Fitting a nanobody to an acyl carrier protein

How does a binder cover a greasy patch without stranding the polar groups around it? That was the problem posed by the acyl carrier protein of Nitrogeniibacter aestuarii. The site offered a helix with exposed methionine, leucine and alanine side chains, mixed with serines and an asparagine, and bordered by a tyrosine, an arginine and several acids.

The target sequence: MKPEVIRGDVVALLRRIAPEADLDALRGDRALRAQIDIDSMDSLNILAGLAEVFGIAVPETDYGRLQTLDDIVAYVAERTGSGGG

The starting nanobody: QVQLVESGGGLVQPGGSLRLSCAASGFTSGLEAAAWFRQAPGKEREGVSWLKVDSGRTTYVDSVKDRFTISRHNANNTVYLQMNMLKPEDTAIYYCAALYLIRRGGIEYEQLYWGQGTQVTVSS

Backbone model:
Amino acid sequence: MKPEVIRGDVVALLRRIAPEADLDALRGDRALRAQIDIDSMDSLNILAGLAEVFGIAVPETDYGRLQTLDDIVAYVAERTGSGGG
Amino acid sequence: QVQLVESGGGLVQPGGSLRLSCAASGFTSGLEAAAWFRQAPGKEREGVSWLKVDSGRTTYVDSVKDRFTISRHNANNTVYLQMNMLKPEDTAIYYCAALYLIRRGGIEYEQLYWGQGTQVTVSS
């Protein structure tokens, strides 16, 4: 998948889970939790949605890598580009 | 490492009830949220019920509202899904998911764990 498509799909996921967030102002290089008001239920749904939307599994060692939008996009690109879906 | 084990699935007639259990083992402190997902044959996995641990708030997808109840028993680290008035459309593999706050080497992050699933079949 191309990174711009991945980013669009991640933002759509975030909009579905946190519809009141100002995602147009979201900086890709800053932590999501520092920019948008998400709680533990939202976090659960974001992480579950990444697996479902992109058909990837996130190993235990990789959860710490998913802090920013840019990190998530790069991670998904790596996993969908390597795994071929 | 946390392991989640679902139980309580089975075959039931329409209108019947089942109670699913999701028991956590291993290092189990730090639970922040729990949920039940289901996947019917040929369909995408969908969330059906959610529990936020700090407030006790619960949420349900419309198709199970007033029929399913998610709950938690803190003393035994178990999350439940009470399923009443079951319909053939509820037939699926049910997975529990649990979000834990993990501390490893001075770093804190949220990690999602999944169970292996338990089959629920509703047929006459």

Every structure and every effect on binding described here was computed, not measured. Residues are numbered sequentially along each chain, not by an antibody scheme.

In the starting model, the nanobody used its three binding loops, CDR1 to CDR3, and part of its framework to cover the helix around target Leu44. Each round made two substitutions in the parent sequence, meaning the best design up to that point.

Round 1 made A34R/Y109G. Ala34 in CDR1 had grazed target Leu44, while Tyr109 in CDR3 had rested on target Tyr63 and Gly64. Predicted target engagement was greatly reduced relative to the parent sequence, which was kept. The variant could not be placed reliably on the target. Glycine may have cost both aromatic packing and loop stiffness, or the long arginine may have crowded its neighbours.

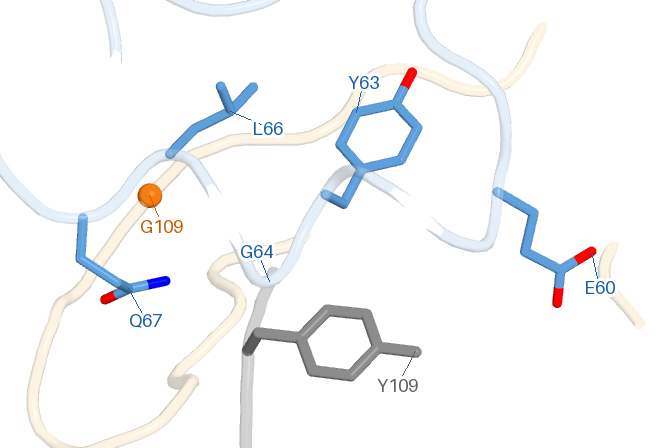
Y109G near target Tyr63 and Gly64, with the old side chain gray, the new one orange and target residues blue. In every panel, a dashed line is a polar contact in that particular model; only those that persist from model to model count as bonds in the text.

Round 2 tried T59N/L112Y. Thr59 in CDR2 had brushed target Met41. Leu112 in CDR3 had packed against target Leu44, Leu47, Ala48 and Tyr63, with a backbone hydrogen bond to that tyrosine. My guess from the prediction is that the pair weakened binding severely, and it was dropped. No dependable binding geometry emerged, perhaps because tyrosine was too large for the space leucine had filled.

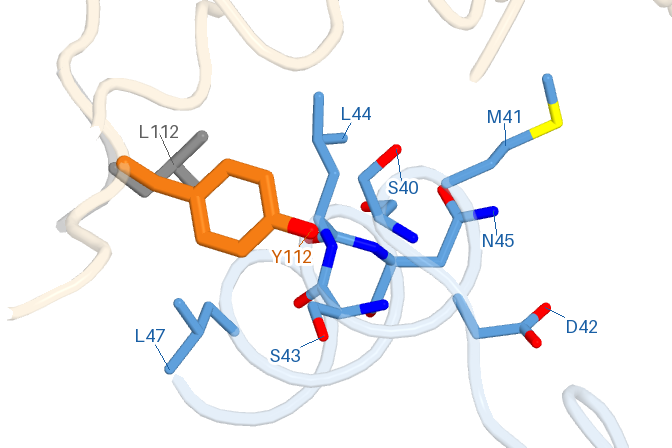
L112Y beside target Ser43, Leu44 and Leu47.

Round 3 changed CDR3 with L99N/Y113T. Leu99 had lain across target Ser40, Ser43 and Leu44, and Tyr113 had just reached target Glu60. The variant's predicted affinity sank far below that of the parent sequence, and its placement was uncertain. Asparagine is close to leucine in size, but its polar amide would be a poor partner for target Leu44.

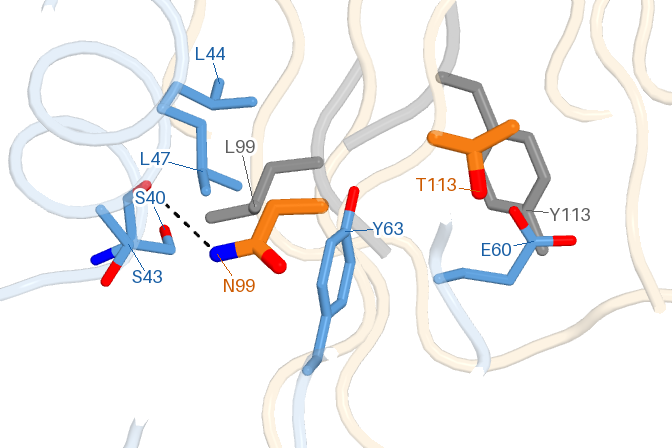
L99N/Y113T with target Ser40, Ser43, Leu44 and Glu60.

Round 4 made A34V/R57T. Ala34 had only a marginal contact with target Leu44, whereas Arg57 in CDR2 had formed a salt bridge with target Asp39. Versus the parent sequence, the variant was predicted to be the stronger binder, and both substitutions were carried forward. Val34 still only grazed target Leu44, Thr57 made no lasting contact, and binder Tyr113 now packed against target Glu60. The arginine may have been dispensable because binder Lys52 already paired with the same aspartate, and valine may have firmed up the base of CDR1. Neither substitution was tested alone.

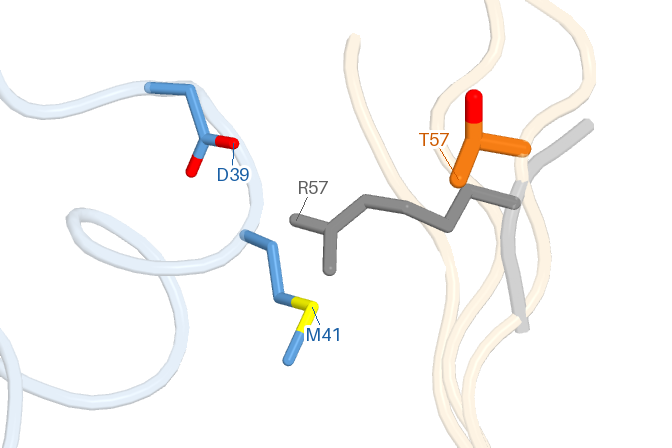
R57T next to target Asp39 and Met41.

Round 5 introduced E108I/Y109V in CDR3. Glu108 had skimmed target Gln67, and Tyr109 had covered target Tyr63 and Gly64. The computed effect on target engagement was a large reduction, with no trustworthy model of the complex. As in round 1, losing the tyrosine ring could explain it, though two adjacent beta-branched residues might also have distorted the loop.

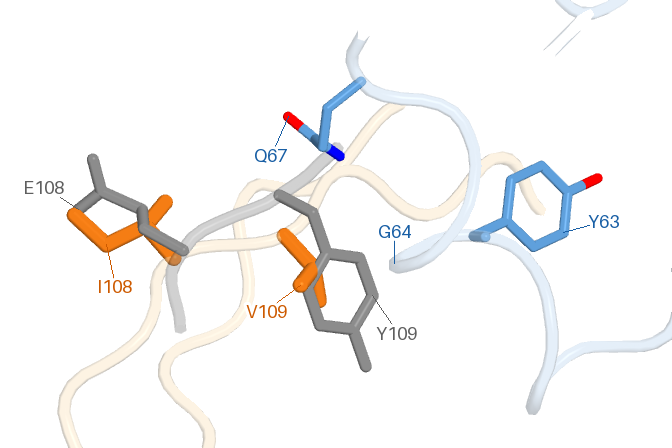
E108I/Y109V alongside target Tyr63, Gly64 and Gln67.

Round 6 altered CDR1 with S29F/E32A. Ser29 had made no stable contact, and Glu32 had hydrogen bonded to target Ser40 through its backbone. My reading of the prediction is that the pair strengthened binding, and it joined A34V/R57T in the parent sequence. Phe29 found no steady partner and Ala32 only brushed target Ser40, but the nanobody shifted. Binder Ala33 gained target Met41, and binder Phe37 moved from target Leu44 to Leu47. Binder Glu44 left the like charge of target Glu52 and settled against target Gly55, while binder Arg45 lost its salt bridge to that glutamate. The substituted residues' own contacts did not explain the gain, which may have come from this reseating.

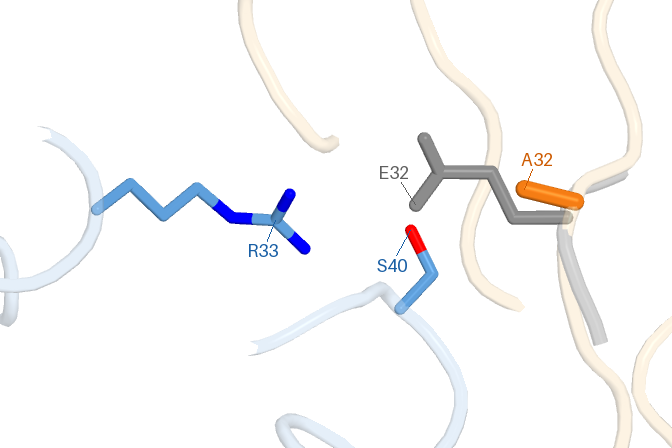
E32A near target Arg33 and Ser40.

Round 7 tested W50N/E110I. Trp50 in CDR2 had spanned target Met41, Leu44 and Asn45, hydrogen bonding to the asparagine. Glu110 in CDR3 had made a salt bridge to target Arg33 and hydrogen bonds to target Ser40, Ser43 and Tyr63. Modelled affinity fell far below that of the parent sequence, and no clear binding mode remained. Asparagine presumably could not replace the broad indole surface, and an isoleucine side chain has nothing to offer a polar network.

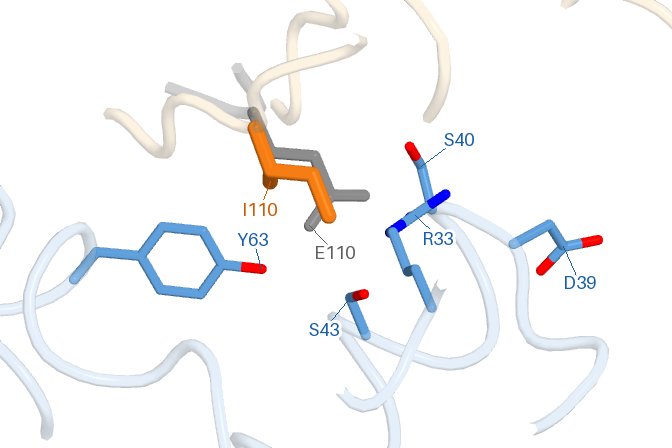
E110I among target Arg33, Ser40, Ser43 and Tyr63.

Round 8 made K52D/E110L. Lys52 in CDR2 had lain against target Met41 and formed a salt bridge with target Asp39, while Glu110 had paired with target Arg33. Against the parent sequence, this was predicted to be a much weaker binder. Its contacts could not be assigned, but aspartate would have put one acid beside another, and leucine would have left the target arginine without its partner.

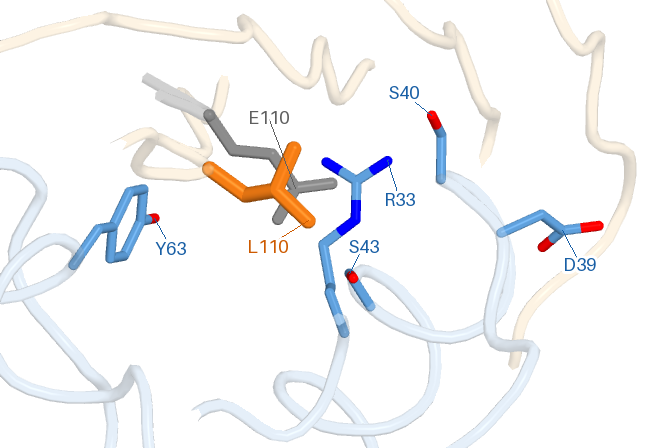
E110L with target Arg33, Asp39, Ser40 and Ser43.

Round 9 tried L51F/L112P. Leu51 in CDR2 had lightly touched target Met41, and Leu112 by now sat against target Leu47, Glu60 and Tyr63. Predicted engagement dropped sharply, leaving the complex poorly defined. Proline restricts the backbone and lacks leucine's reach, so it may have reshaped CDR3, although the bulkier Phe51 could also have contributed.

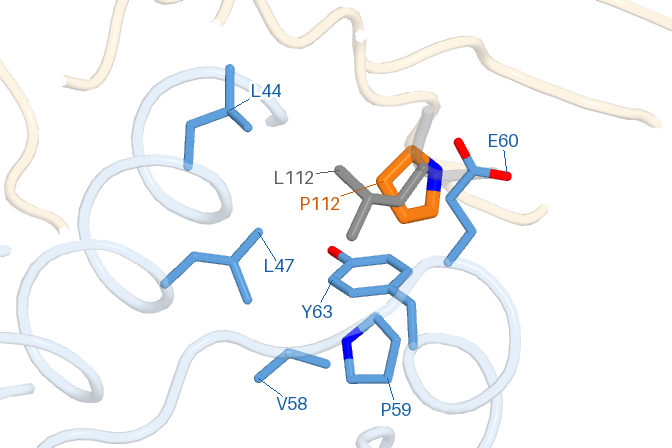
L112P beside target Leu47, Glu60 and Tyr63.

Round 10 introduced A35S/L99R. Ala35 in CDR1 and Leu99 had both pressed on target Leu44, with Leu99 also meeting target Ser40, Ser43 and Tyr63. Going by the prediction, my guess is that binding became much weaker. The nanobody took a different orientation, in which Ser35 had no steady contact and Arg99 hydrogen bonded to target Asn45, lay on target Ala48 and formed a salt bridge with target Glu52. These new interactions apparently did not make up for the original fit.

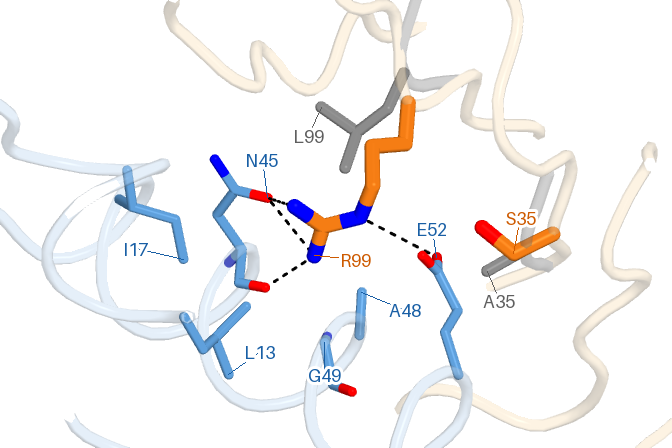
A35S/L99R with target Asn45, Ala48 and Glu52.

Round 11 made A35G/L51M, at residues that had packed against target Leu44 and grazed target Met41, respectively. Expected affinity ended up well below that of the parent sequence. Gly35 scarcely reached the leucine, and Met51 remained a marginal contact. Binder Ala33 picked up target Leu44 and binder Trp50 picked up target Ala48, but Glu110 lost its packing against target Arg33. Such modest changes only partly explained so large a loss, and glycine may also have loosened the backbone.

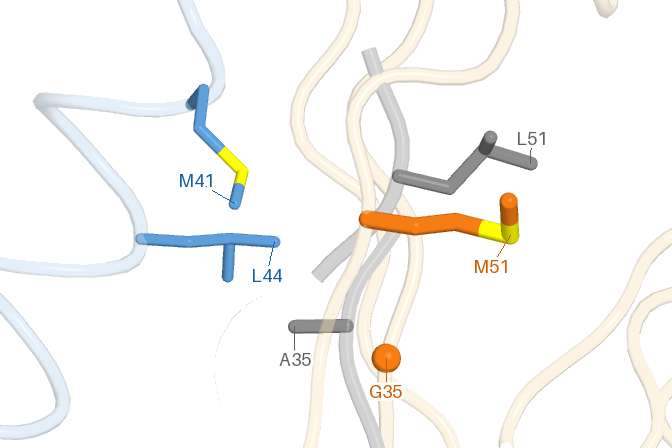
A35G/L51M near target Met41 and Leu44.

Round 12 tested L51M/L101G. Leu51 had skimmed target Met41, and Leu101 in CDR3 had skimmed target Ser40. Compared with the parent sequence, the variant was modelled as by far the weaker binder, with no reliable placement. Those faint contacts did not account for the result. Either leucine may have helped hold the nanobody's own shape.

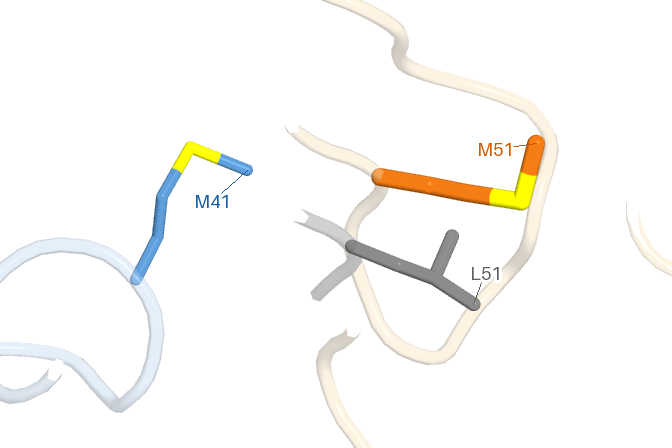
L51M next to target Met41.

Round 13 tried A35I/Y113H. Ala35 had faced target Leu44, and Tyr113 had leaned on target Glu60. Computed engagement was heavily reduced, and the binding geometry was unresolved. With serine, glycine and isoleucine all appearing in poorer variants, position 35 may suit a methyl group and little else, though each came with a second substitution.

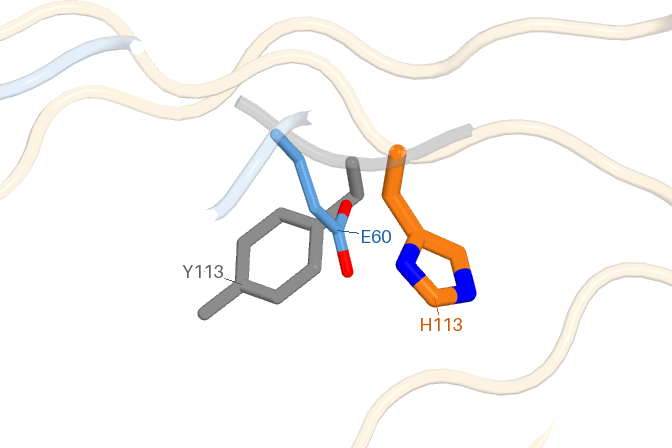
Y113H beside target Glu60.

Round 14 made L112H/Y113V. Both old residues had contacted target Glu60, and Leu112 had also met target Leu47 and Tyr63. I take the prediction to mean that the pair weakened binding greatly. No convincing complex formed in the model. Histidine was plausibly too polar for the leucine's site, and valine too short to stand in for tyrosine.

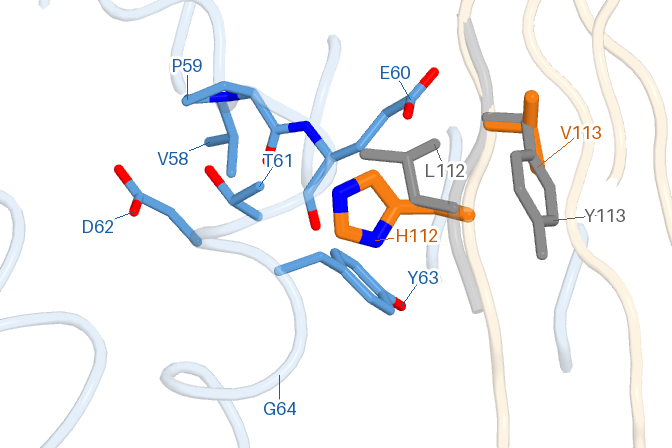
L112H/Y113V along target Pro59, Glu60 and Tyr63.

Round 15 introduced E110Q/Y113H. Glu110 had linked target Arg33 with the nearby hydroxyl groups, and Tyr113 had rested on target Glu60. Predicted affinity dropped far beneath that of the parent sequence, and the contacts became uncertain. Glutamine keeps glutamate's shape without its charge, which suggests that the charge mattered. However, Y113H was also present in round 13 and could have been responsible.

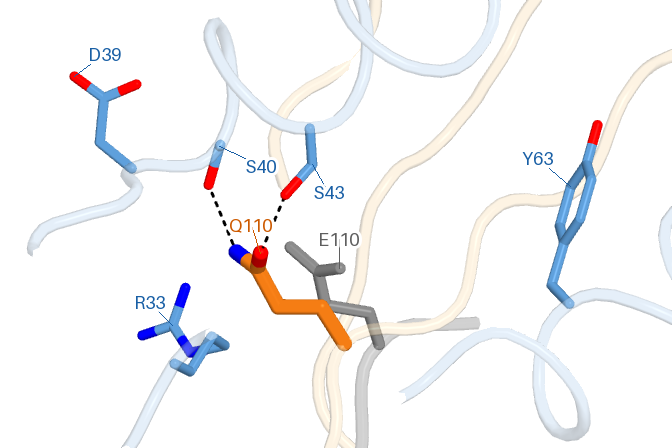
E110Q amid target Arg33, Ser40, Ser43 and Tyr63.

Round 16 tested A97Y/L112M. Ala97, at the start of CDR3, had just reached target Leu44, and Leu112 had nestled against target Leu47, Glu60 and Tyr63. Versus the parent sequence, the variant was expected to bind much more weakly, and it found no definite position. Methionine is usually a mild replacement for leucine, so crowding by Tyr97 was plausible, but position 112 may also have needed leucine's branched shape.

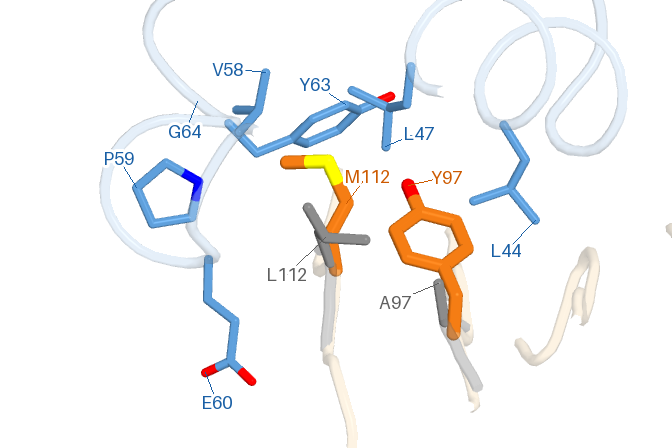
A97Y/L112M with target Leu44, Leu47 and Tyr63.

Round 17 made A33V/L99I. Ala33 in CDR1 had sat against target Ser40 and Met41, and Leu99 against target Ser40, Ser43, Leu44 and Tyr63. The predicted effect on engagement was a steep decline, without a dependable structure to inspect. Both substitutions kept the side chains nonpolar, so shape was the likelier problem, since branching next to the backbone may fit badly against a closely held helix.

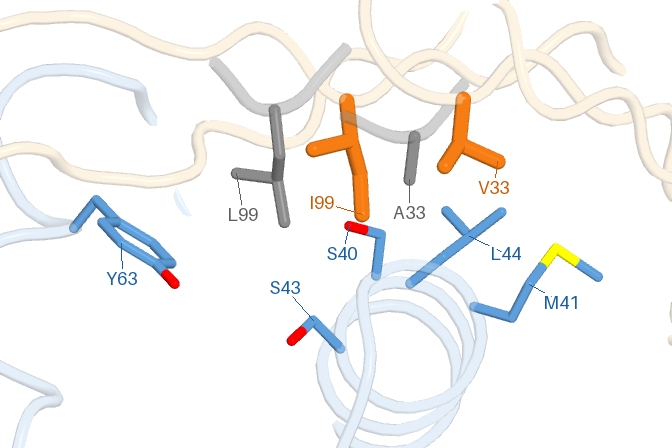
A33V/L99I near target Ser40, Met41, Ser43 and Leu44.

Round 18 tried T59E/Y113F. Thr59 had been in slight contact with target Met41, and Tyr113 had packed against target Glu60. My guess, following the computation, is that binding weakened drastically. The variant could not be positioned with confidence, and the old contacts offered no clear reason. An added acid may have been unwelcome on this acidic target, or the tyrosine hydroxyl may have supported CDR3.

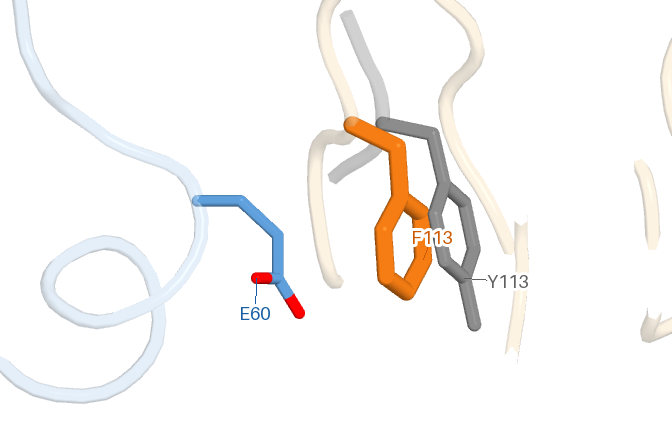
Y113F alongside target Glu60.

Round 19 made A33S/L112G. Ala33 had contacted target Ser40 and Met41, and Leu112 had contacted target Leu47, Glu60 and Tyr63. The variant's modelled affinity sank far below that of the parent sequence, with no settled binding mode. Removing the leucine side chain probably left a gap and a floppier loop, while serine added polarity beside the target methionine.

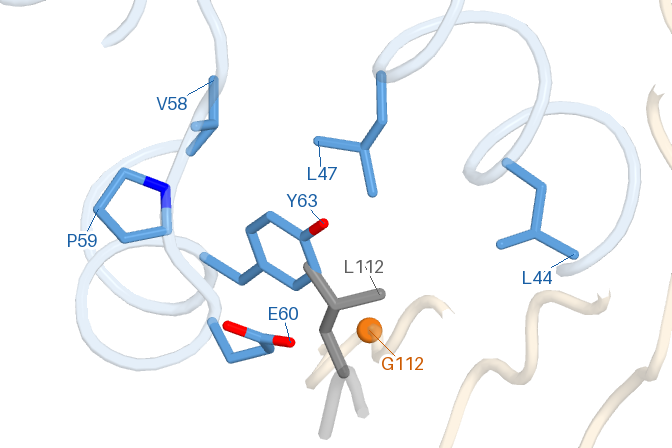
L112G near target Leu47, Glu60 and Tyr63.

The best design overall came from round 6 and carried S29F/E32A/A34V/R57T. It was predicted to bind far better than the starting nanobody, and its interface was modelled with confidence.

Its sequence: QVQLVESGGGLVQPGGSLRLSCAASGFTFGLAAVAWFRQAPGKEREGVSWLKVDSGTTTYVDSVKDRFTISRHNANNTVYLQMNMLKPEDTAIYYCAALYLIRRGGIEYEQLYWGQGTQVTVSS

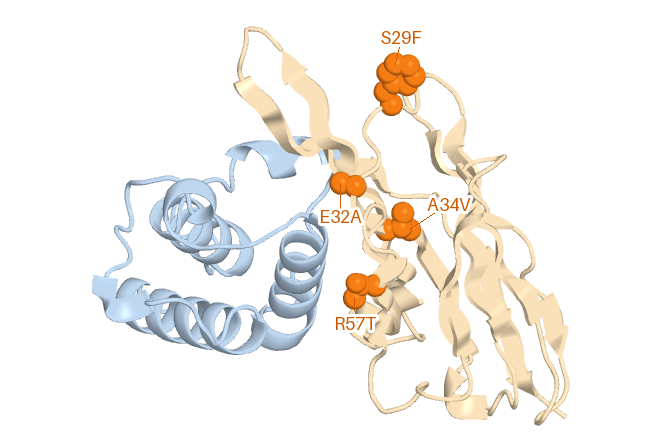
The whole final complex, with the target pale blue, the binder pale orange and the S29F/E32A/A34V/R57T side chains as orange spheres.

For this target, the predictions favored a closely fitted nonpolar centre. That meant alanines at binder positions 33 and 35 against the helix, Leu99 over target Leu44, and Leu112 against target Leu47 and Tyr63. Aromatic residues surrounded them, with binder Phe37 on target Leu47 and Ala48, binder Trp50 across target Met41, Leu44 and Asn45, and binder Tyr113 on target Glu60. Binder Trp114 added hydrogen bonds to target Val58 and Glu60.

They also favored matched charges at the rim, with binder Lys52 for target Asp39 and binder Glu110 for target Arg33 and its neighbouring hydroxyls. Not every polar contact was needed, since the gains came in variants that gave up those of binder Arg57 and Glu32. Because substitutions came in pairs, each single-position preference remains an inference. With that caution, the predictions argued against resizing the central side chains or making them polar, removing those matched charges, replacing binder Tyr109 or Tyr113, and putting glycine or proline into the contacting parts of CDR3.